# Side-chain swaps in a minibinder against a Pedobacter DUF4265 protein

The surface covered by this binder was a stretch of β-strands and neighbouring loops, where exposed hydrophobic side chains lay among polar and charged ones. It belonged to a DUF4265 domain-containing protein from Pedobacter, and the binder was a helical protein of 92 residues. All structures and binding effects here were predicted by a model, and none is an experimental result.

Target sequence: MIELTYFVEGSSEPEVYQVIQFNPGEPWQLVNGDEVIGTLDNEYGLWNLRSWVAVPDGLATGIGRLIENQHFNKLPALISRRWSAYIQQVVMISDAEYLVICVEGIDLERFEKVFSGSIAELVKDEWKIRFRVYDALMGNDFEVLVN

Starting binder: SELERRRRAVEELFERVEDELMRLLGRGEYTGRELLDRVLAVFARHGVEGRLLRLILASQVPPDAELTPVEVRKNIVIFSAKAEYYVIRRLQ

Here is the predicted structure of the unmutated complex.
């Protein structure tokens, strides 16, 4: 899931909103004070905000610009394609954490060496990213930190 | 720093909580609803609660889905990781 923080400009008191996409491709949830107060989606290039609480003018546009300026990582697809014979699923937990689930019959110790040696080639972001790699039965795992 | 200590404490908590969930539930079969309810109960015992957290986790698996033990273990990992992220984001 991706959580973004939006600060309303020009306010003498900070007005802060969070927007959270729970799963890839879902509408964004508009959050204030740990409460969902509306949704934000994009239809035909237009950001539509639905809130039953009054919000500042231009909030949909401001948050939409924030979302569009985020470089959503193509990393799950790149990983899946790079190791398509080994990986059944890649799960994006956040922009800094990914789960990788192998197919049955993979030697996880051997794959650790292969994955650790090559994963940095696919990472374009400069912050620390955690990869947790699991066998098919979810019984064993290893961790790789990049950056 | 104090923030780094708090973050490490949360990471250590969720390592233990995930292990607990695996021992309690990881060999069982549950519907998505049954698994979510049991996971949330364990989180609550560890002081991990929130209306938004419940919504985040409820979106992970359809409530009527019948989960094999492998799917249960996969979802335990995902629930624990999302809950950890939720908590860490609220330390600030």
């Amino acid at each position: 899931m991706i959580e973004l923080t939006y600060f309303v400009e020009g306010s003498s008191e900070p007005e802060v909103y969070q927007v959270i996409q729970f799963n890839p491709g879902e509408p964004w949830q508009l959050v204030n004070g740990d409460e969902v107060i509306g949704t934000l989606d994009n239809e035909y290039g237009l950001w539509n905000l639905r809130s039953w609480v009054a919000v500042p003018d231009g909030l949909a546009t401001g948050i939409g610009r924030l979302i569009e300026n985020q470089h959503f990582n193509k990393l799950p697809a790149l990983i899946s394609r790079r190791w398509s014979a080994y990986i059944q699923q890649v799960v994006m937990i956040s922009d800094a954490e990914y789960l990788v689930i192998c197919v049955e019959g993979i030697d996880l110790e051997r794959f650790e060496k292969v994955f650790s040696g090559s994963i940095a080639e696919l990472v374009k972001d400069e912050w620390k990213i955690r990869f947790r790699v699991y066998d098919a039965l979810m019984g064993n795992d290893f961790e790789v930190l990049v950056n | 720093s104090e923030l780094e200590r708090r973050r490490r404490a949360v990471e250590e908590l969720f390592e233990r909580v995930e292990d607990e969930l695996m021992r309690l539930l990881g060999r069982g079969e549950y519907t998505g609803r049954e698994l979510l309810d049991r996971v949330l109960a364990v989180f609550a015992r560890h002081g991990v609660e929130g209306r938004l957290l419940r919504l985040i986790l409820a979106s992970q698996v359809p409530p009527d889905a019948e989960l094999t033990p492998v799917e249960v273990r996969k979802n335990i990992v995902i629930f624990s990781a999302k809950a950890e992220y939720y908590v860490i984001r609220r330390l600030q």

Binder helix 3 laid L52, L55 and I56 around target F22. Helix 4 ran from the target loop holding L137 and M138, across V91 and I93, to the acidic E3 and D34. Each variant was built on, and compared with, the best design so far, which we will call the parent sequence. All swaps were in the binder.

## I56T and R90K

The first variant combined I56T in helix 3 with R90K in helix 4, and came out far behind in the prediction. I56 had rested against target M1 and F22, while R90 had formed salt bridges with target E3 and D34. Threonine brings a hydroxyl into a greasy spot, and lysine spans neighbouring acids less readily than arginine. Either could have mattered, but the model could not place this variant reliably.

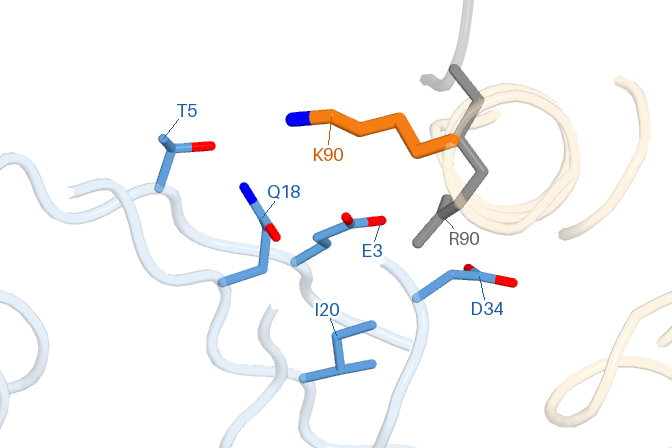
R90K overlaid on the parent's pose, with the old side chain in gray, the new one in orange, and target residues including E3 and D34 in blue. The close-ups each come from a single predicted structure, whose polar contacts are dashed; the discussion ignores those that don't recur across predictions.

## R73N, I78L and R89I

With R73N, I78L and R89I in helix 4, the binder underperformed badly in silico. R73 had hydrogen-bonded to the backbone of target L137, I78 had touched target V91, and R89 had paired with target E3. No dependable complex emerged, so lost reach and lost charge were only plausible explanations.

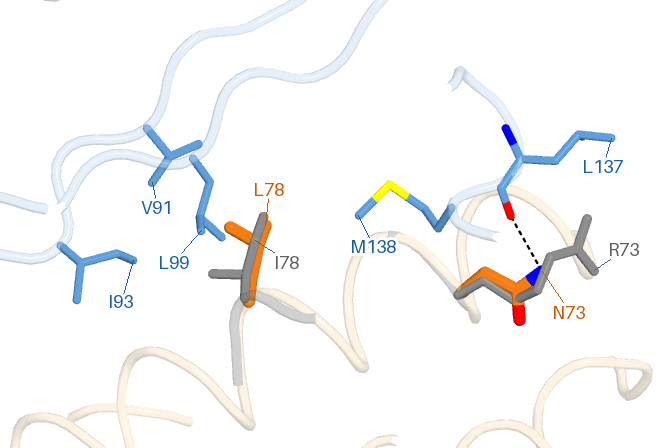
I78L and R73N beside target V91, I93, L99, L137 and M138.

## I56V, Y85F and Y86R

Together, I56V, Y85F and Y86R came out about level in the prediction, and the parent sequence stayed. V56 still met target M1 and F22, while F85 kept target E3 and S94 but lost M1. R86 replaced a hydrogen bond to target D34 with salt bridges to E3 and D34. That gain may have been offset in helix 3, where binder R51 lost its pairing with target E35.

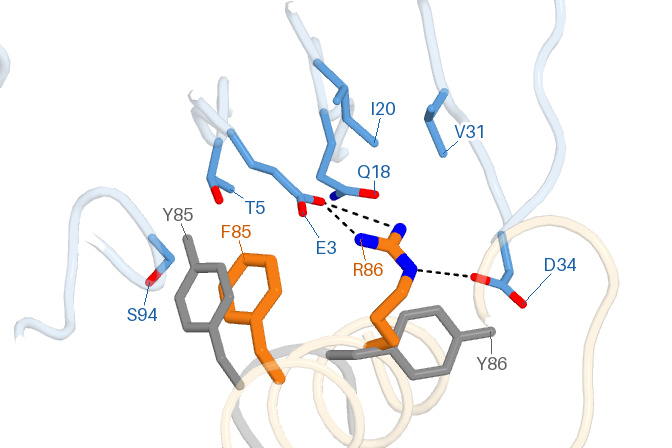
Y85F and Y86R among target residues including E3, D34 and S94.

## R51K and K74G

The pair R51K and K74G was much less likely to bind, by the model, which found no convincing arrangement. R51 had paired with target E35, and K74 had hydrogen-bonded to target Q89 while lying along I101 and M138. Glycine removes that side chain and tends to loosen helices, making it the likelier culprit, though neither swap was tested alone.

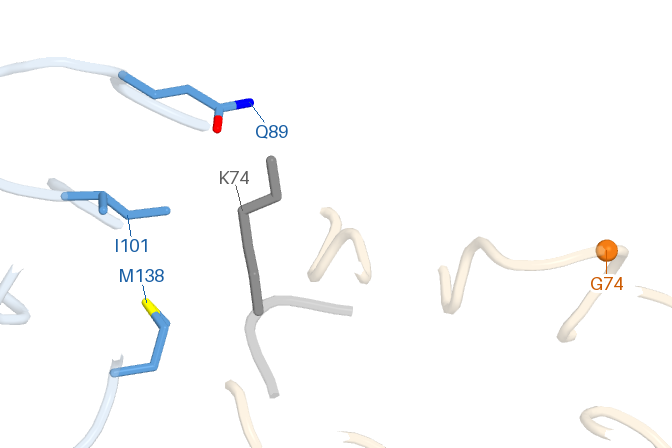
K74G superimposed on the parent's pose, near target Q89, I101 and M138.

## L52H and R73P

Introducing L52H and R73P was expected to reduce affinity sharply. L52 had nestled among target I20, F22 and V31, an awkward setting for polar histidine. Proline cannot reproduce the bond from binder R73 to the target backbone, and may have distorted helix 4. The new contacts were too uncertain to check either idea.

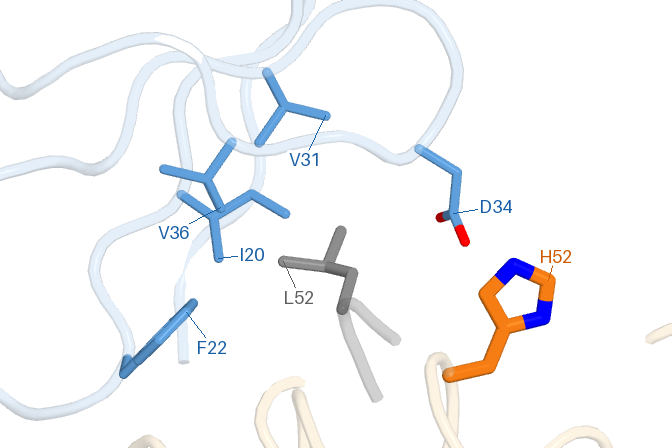
L52H laid onto the parent's pose, with target I20, F22, V31, D34 and V36.

## R51N and R89N

R51N with R89N fell far behind in the prediction, without a settled binding position. The arginines had formed salt bridges with target E35 and E3, respectively. Short, neutral asparagine probably served those acids poorly.

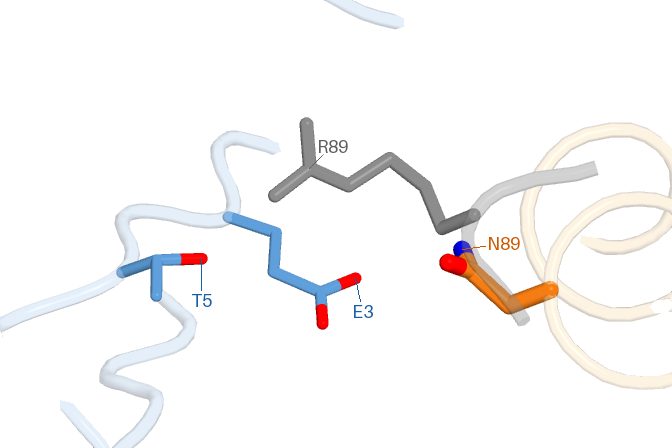
R89N overlaid on the parent's pose, beside target E3 and T5.

## R73Y, Y85L and Y86S

The variant carrying R73Y, Y85L and Y86S strongly underperformed in silico. Y73 stayed against target M138 but lost the hydrogen bond to the L137 backbone. L85 left target M1, E3 and S94 for I93, while S86 preserved a hydrogen bond to target D34. Helix 3 also lost interactions with target I20, N23 and E35, suggesting a disturbance across the interface.

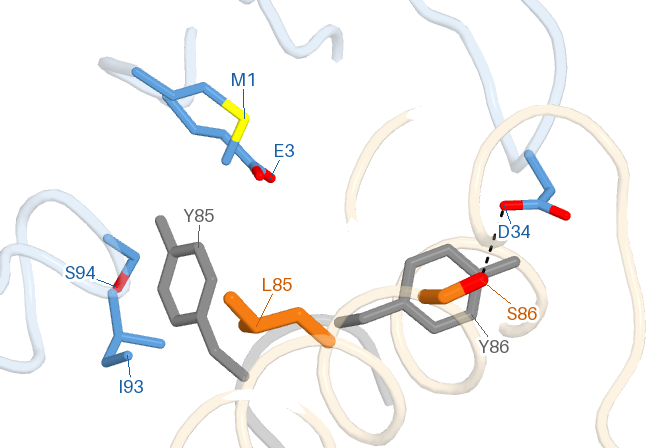
Y85L and Y86S with target M1, E3, D34, I93 and S94.

## I56L and S59T

I56L and S59T, both in helix 3, made binding far less likely by the model. Both original residues had touched target F22, and S59 had hydrogen-bonded to target N23. The variant could not be positioned with confidence. Perhaps this corner had little room for shifted branching or an extra methyl group.

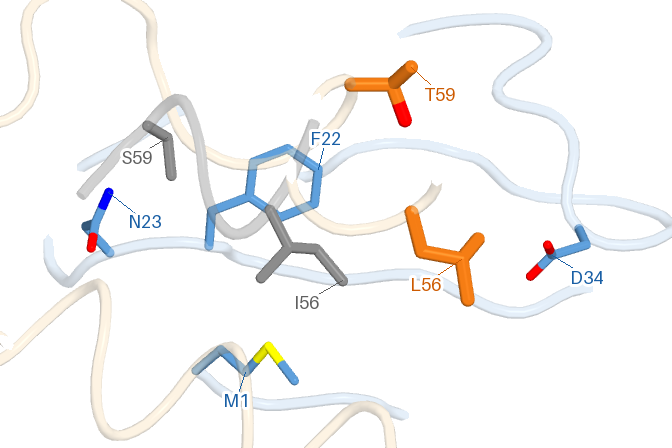
S59T and I56L superimposed on the parent's pose, near target M1, F22, N23 and D34.

## I56V and R90K

Pairing I56V with R90K left the design far behind in the prediction, with no trustworthy complex. Recall that V56 had kept target M1 and F22 in a variant that came out level, whereas R90K had already appeared in a poor one. Suspicion therefore fell on losing arginine's hold on target E3 and D34, although R90K was never isolated.

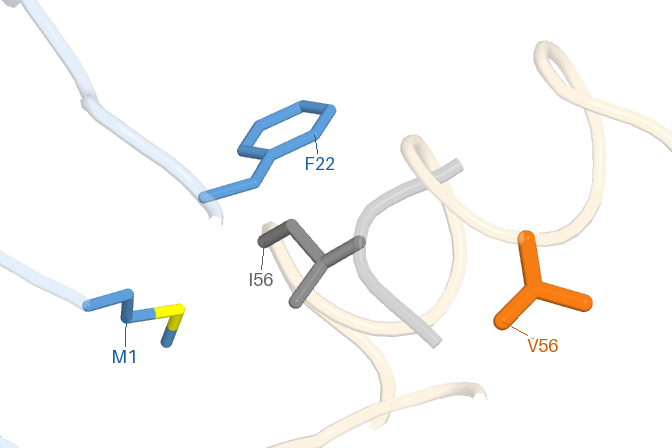
I56V laid onto the parent's pose, against target M1 and F22.

## Y85R and Y86W

A large reduction in affinity was expected from Y85R and Y86W. Y85 had covered target M1, E3 and S94, and Y86 had hydrogen-bonded to target D34. Flexible arginine and bulky tryptophan may have been poor substitutes, but the modelled placement was too doubtful to tell.

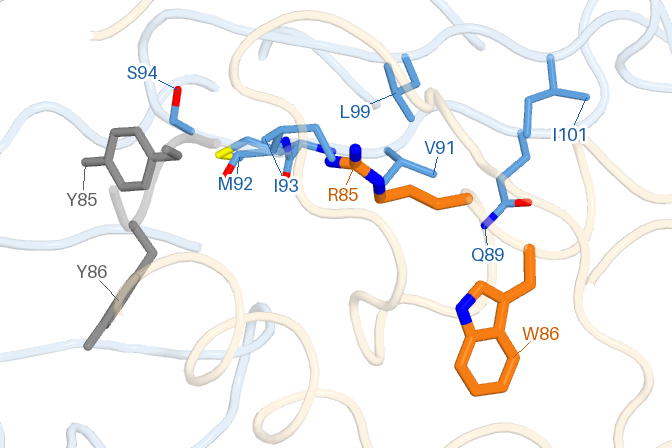
Y85R and Y86W, shown with target residues including V91, I93 and S94.

## F14L and V70R

F14L in helix 1 and V70R in helix 4 came out far ahead in the prediction. R70 kept valine's contact with target L137 and reached the backbone of A136 with a hydrogen bond. Binder L55 gained target V36 and binder I78 gained target L99. Position 14 had no steady target contact before or after, though it might have altered the binder's own packing, so the credit could not be divided. Both swaps entered the parent sequence.

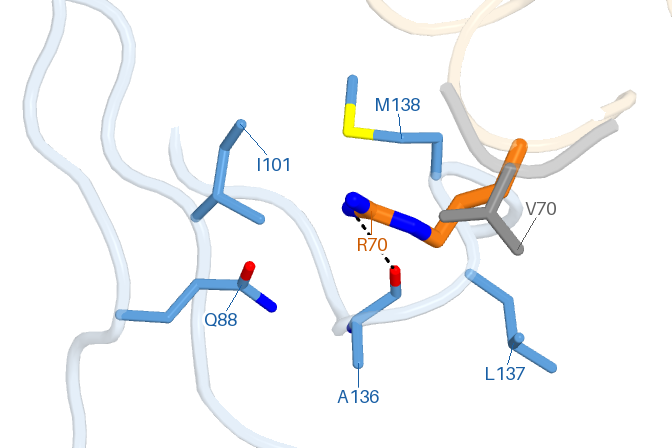
V70R beside target Q88, I101, A136, L137 and M138.

## E18D and R51H

Against this new parent, E18D with R51H underperformed in silico and was set aside. E18, in helix 1, had formed a salt bridge with target R132, which the shorter aspartate lost. H51 made a backbone hydrogen bond with target D34 but gave up the salt bridge to E35. The missing charge pairs offered a reasonable explanation.

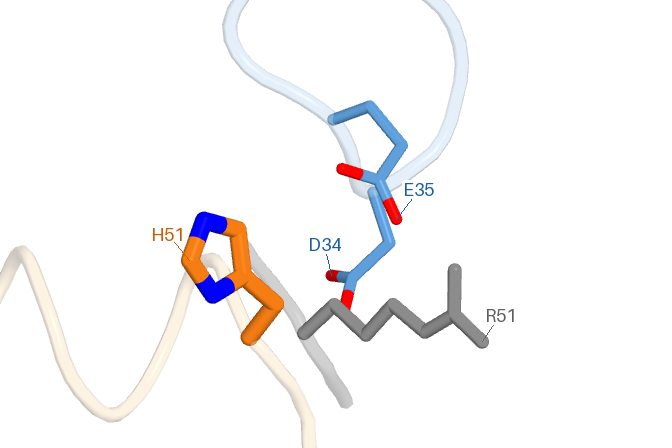
R51H next to target D34 and E35.

## L24E and L55Q

The swaps L24E and L55Q outperformed the parent sequence in silico and were carried forward. Position 24, in helix 1, made no lasting target contact in either form, and Q55 kept target F22 but lost V36. Elsewhere, binder E11 paired with target K128 and binder K82 reached target I93, while binder R89 lost its salt bridge to target E3. These mixed changes did not clearly explain the gain.

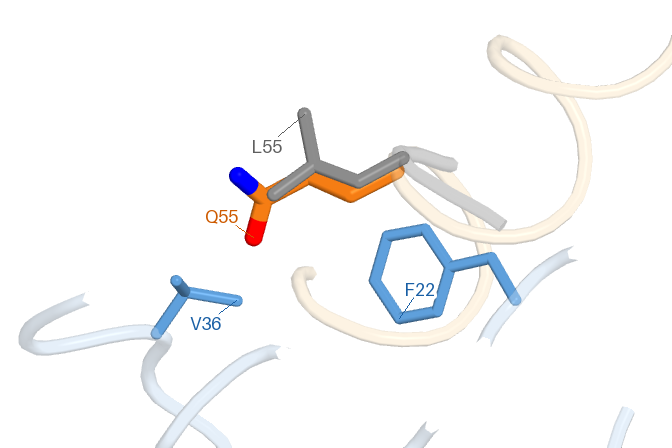
L55Q with target F22 and V36.

## Q55L, R70V and K82F

Two reversions, Q55L and R70V, joined K82F in a variant that was expected to enhance affinity and became the parent sequence. L55 regained target V36, while V70 kept target L137 but gave up hydrogen bonds to Q88 and A136. In helix 4, F82 lost lysine's hydrogen bonds to target F22 and N23, retained M1 and I93, and added V91. An aromatic ring plausibly suited that hydrophobic patch, although its effect could not be separated from the reversions.

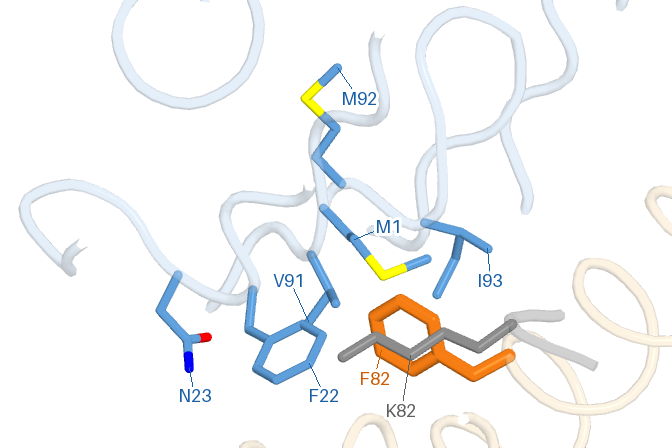
K82F among target M1, F22, N23, V91, M92 and I93.

## R73K and K74I

With R73K and K74I, the design was much less likely to bind, by the model. Both positions still touched target M138, and I74 kept target I101, but the hydrogen bonds to the target's L137 backbone and Q89 disappeared. Nonpolar contact alone apparently did not suffice here.

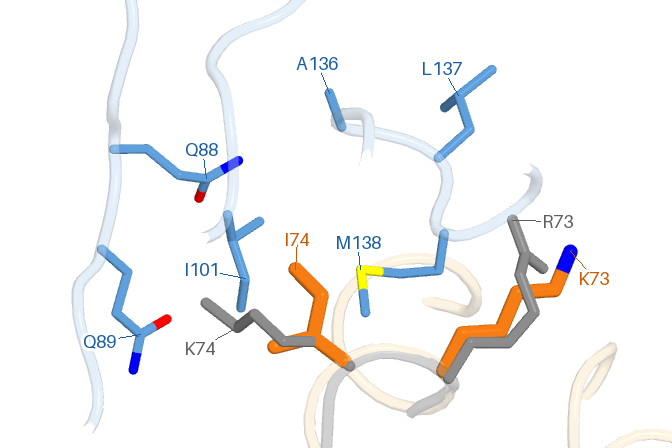
K74I and R73K near target residues including Q89, I101, L137 and M138.

## V70M and V77N

V70M and V77N underperformed by a wide margin in silico, leaving the binding geometry unresolved. V70 had leaned on target L137, and V77 on target Y134 and M138. Position 70 had already accommodated a long arginine, so polar asparagine at the hydrophobic position 77 seemed the likelier problem.

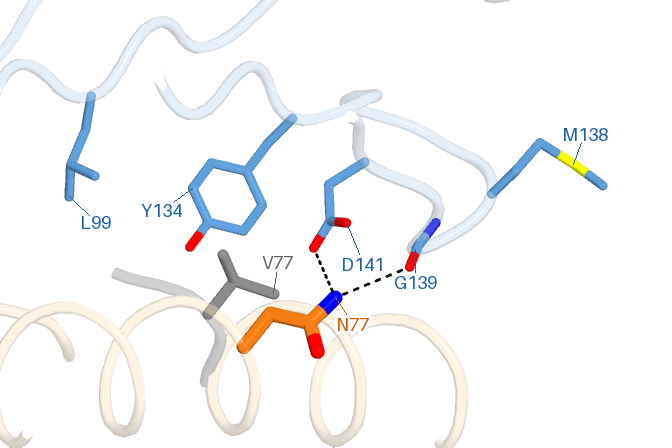
V77N with target residues including L99, Y134 and M138.

## F14L, L24E and K82F: what the target wanted

The best design overall came from the Q55L, R70V and K82F variant. It differed from the start only by F14L, L24E and K82F, and came out far ahead of it in the prediction, with a confidently modelled interface.

Final binder: SELERRRRAVEELLERVEDELMRELGRGEYTGRELLDRVLAVFARHGVEGRLLRLILASQVPPDAELTPVEVRKNIVIFSAFAEYYVIRRLQ

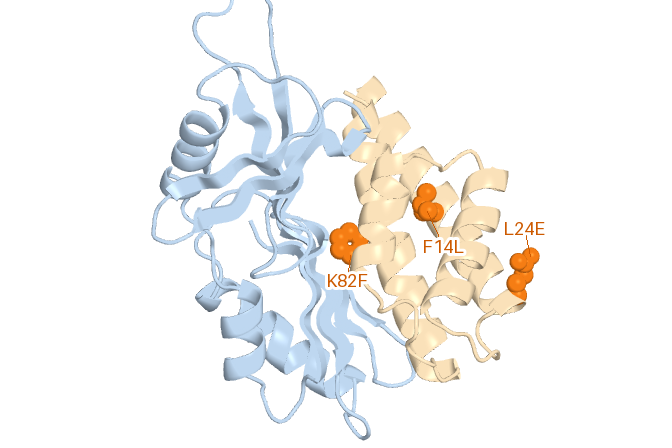
The final complex, with the target in pale blue, the binder in pale orange, and the side chains of F14L, L24E and K82F as orange spheres.

The predictions favored a hydrophobic centre. Binder L52, L55 and I56 surrounded target F22, while binder V77, I78, A81 and F82 covered the target surface around V91, I93 and M138. Around that centre they favored long, positive side chains: binder R51 for target E35, R73 for the target's L137 backbone, K74 for target Q89, and R89 for target E3. The best design also kept Y85, Y86 and R90, although R90 made no steady contact in its complex.

Binder positions 55 and 70 accepted either polar or nonpolar residues, and position 85 fared best with an aromatic ring. Because swaps always came in groups, the cautions remained inferences. The predictions argued against polar residues at binder positions 52, 56 and 77, glycine or proline within helix 4, and shortening or neutralizing the basic side chains around the rim.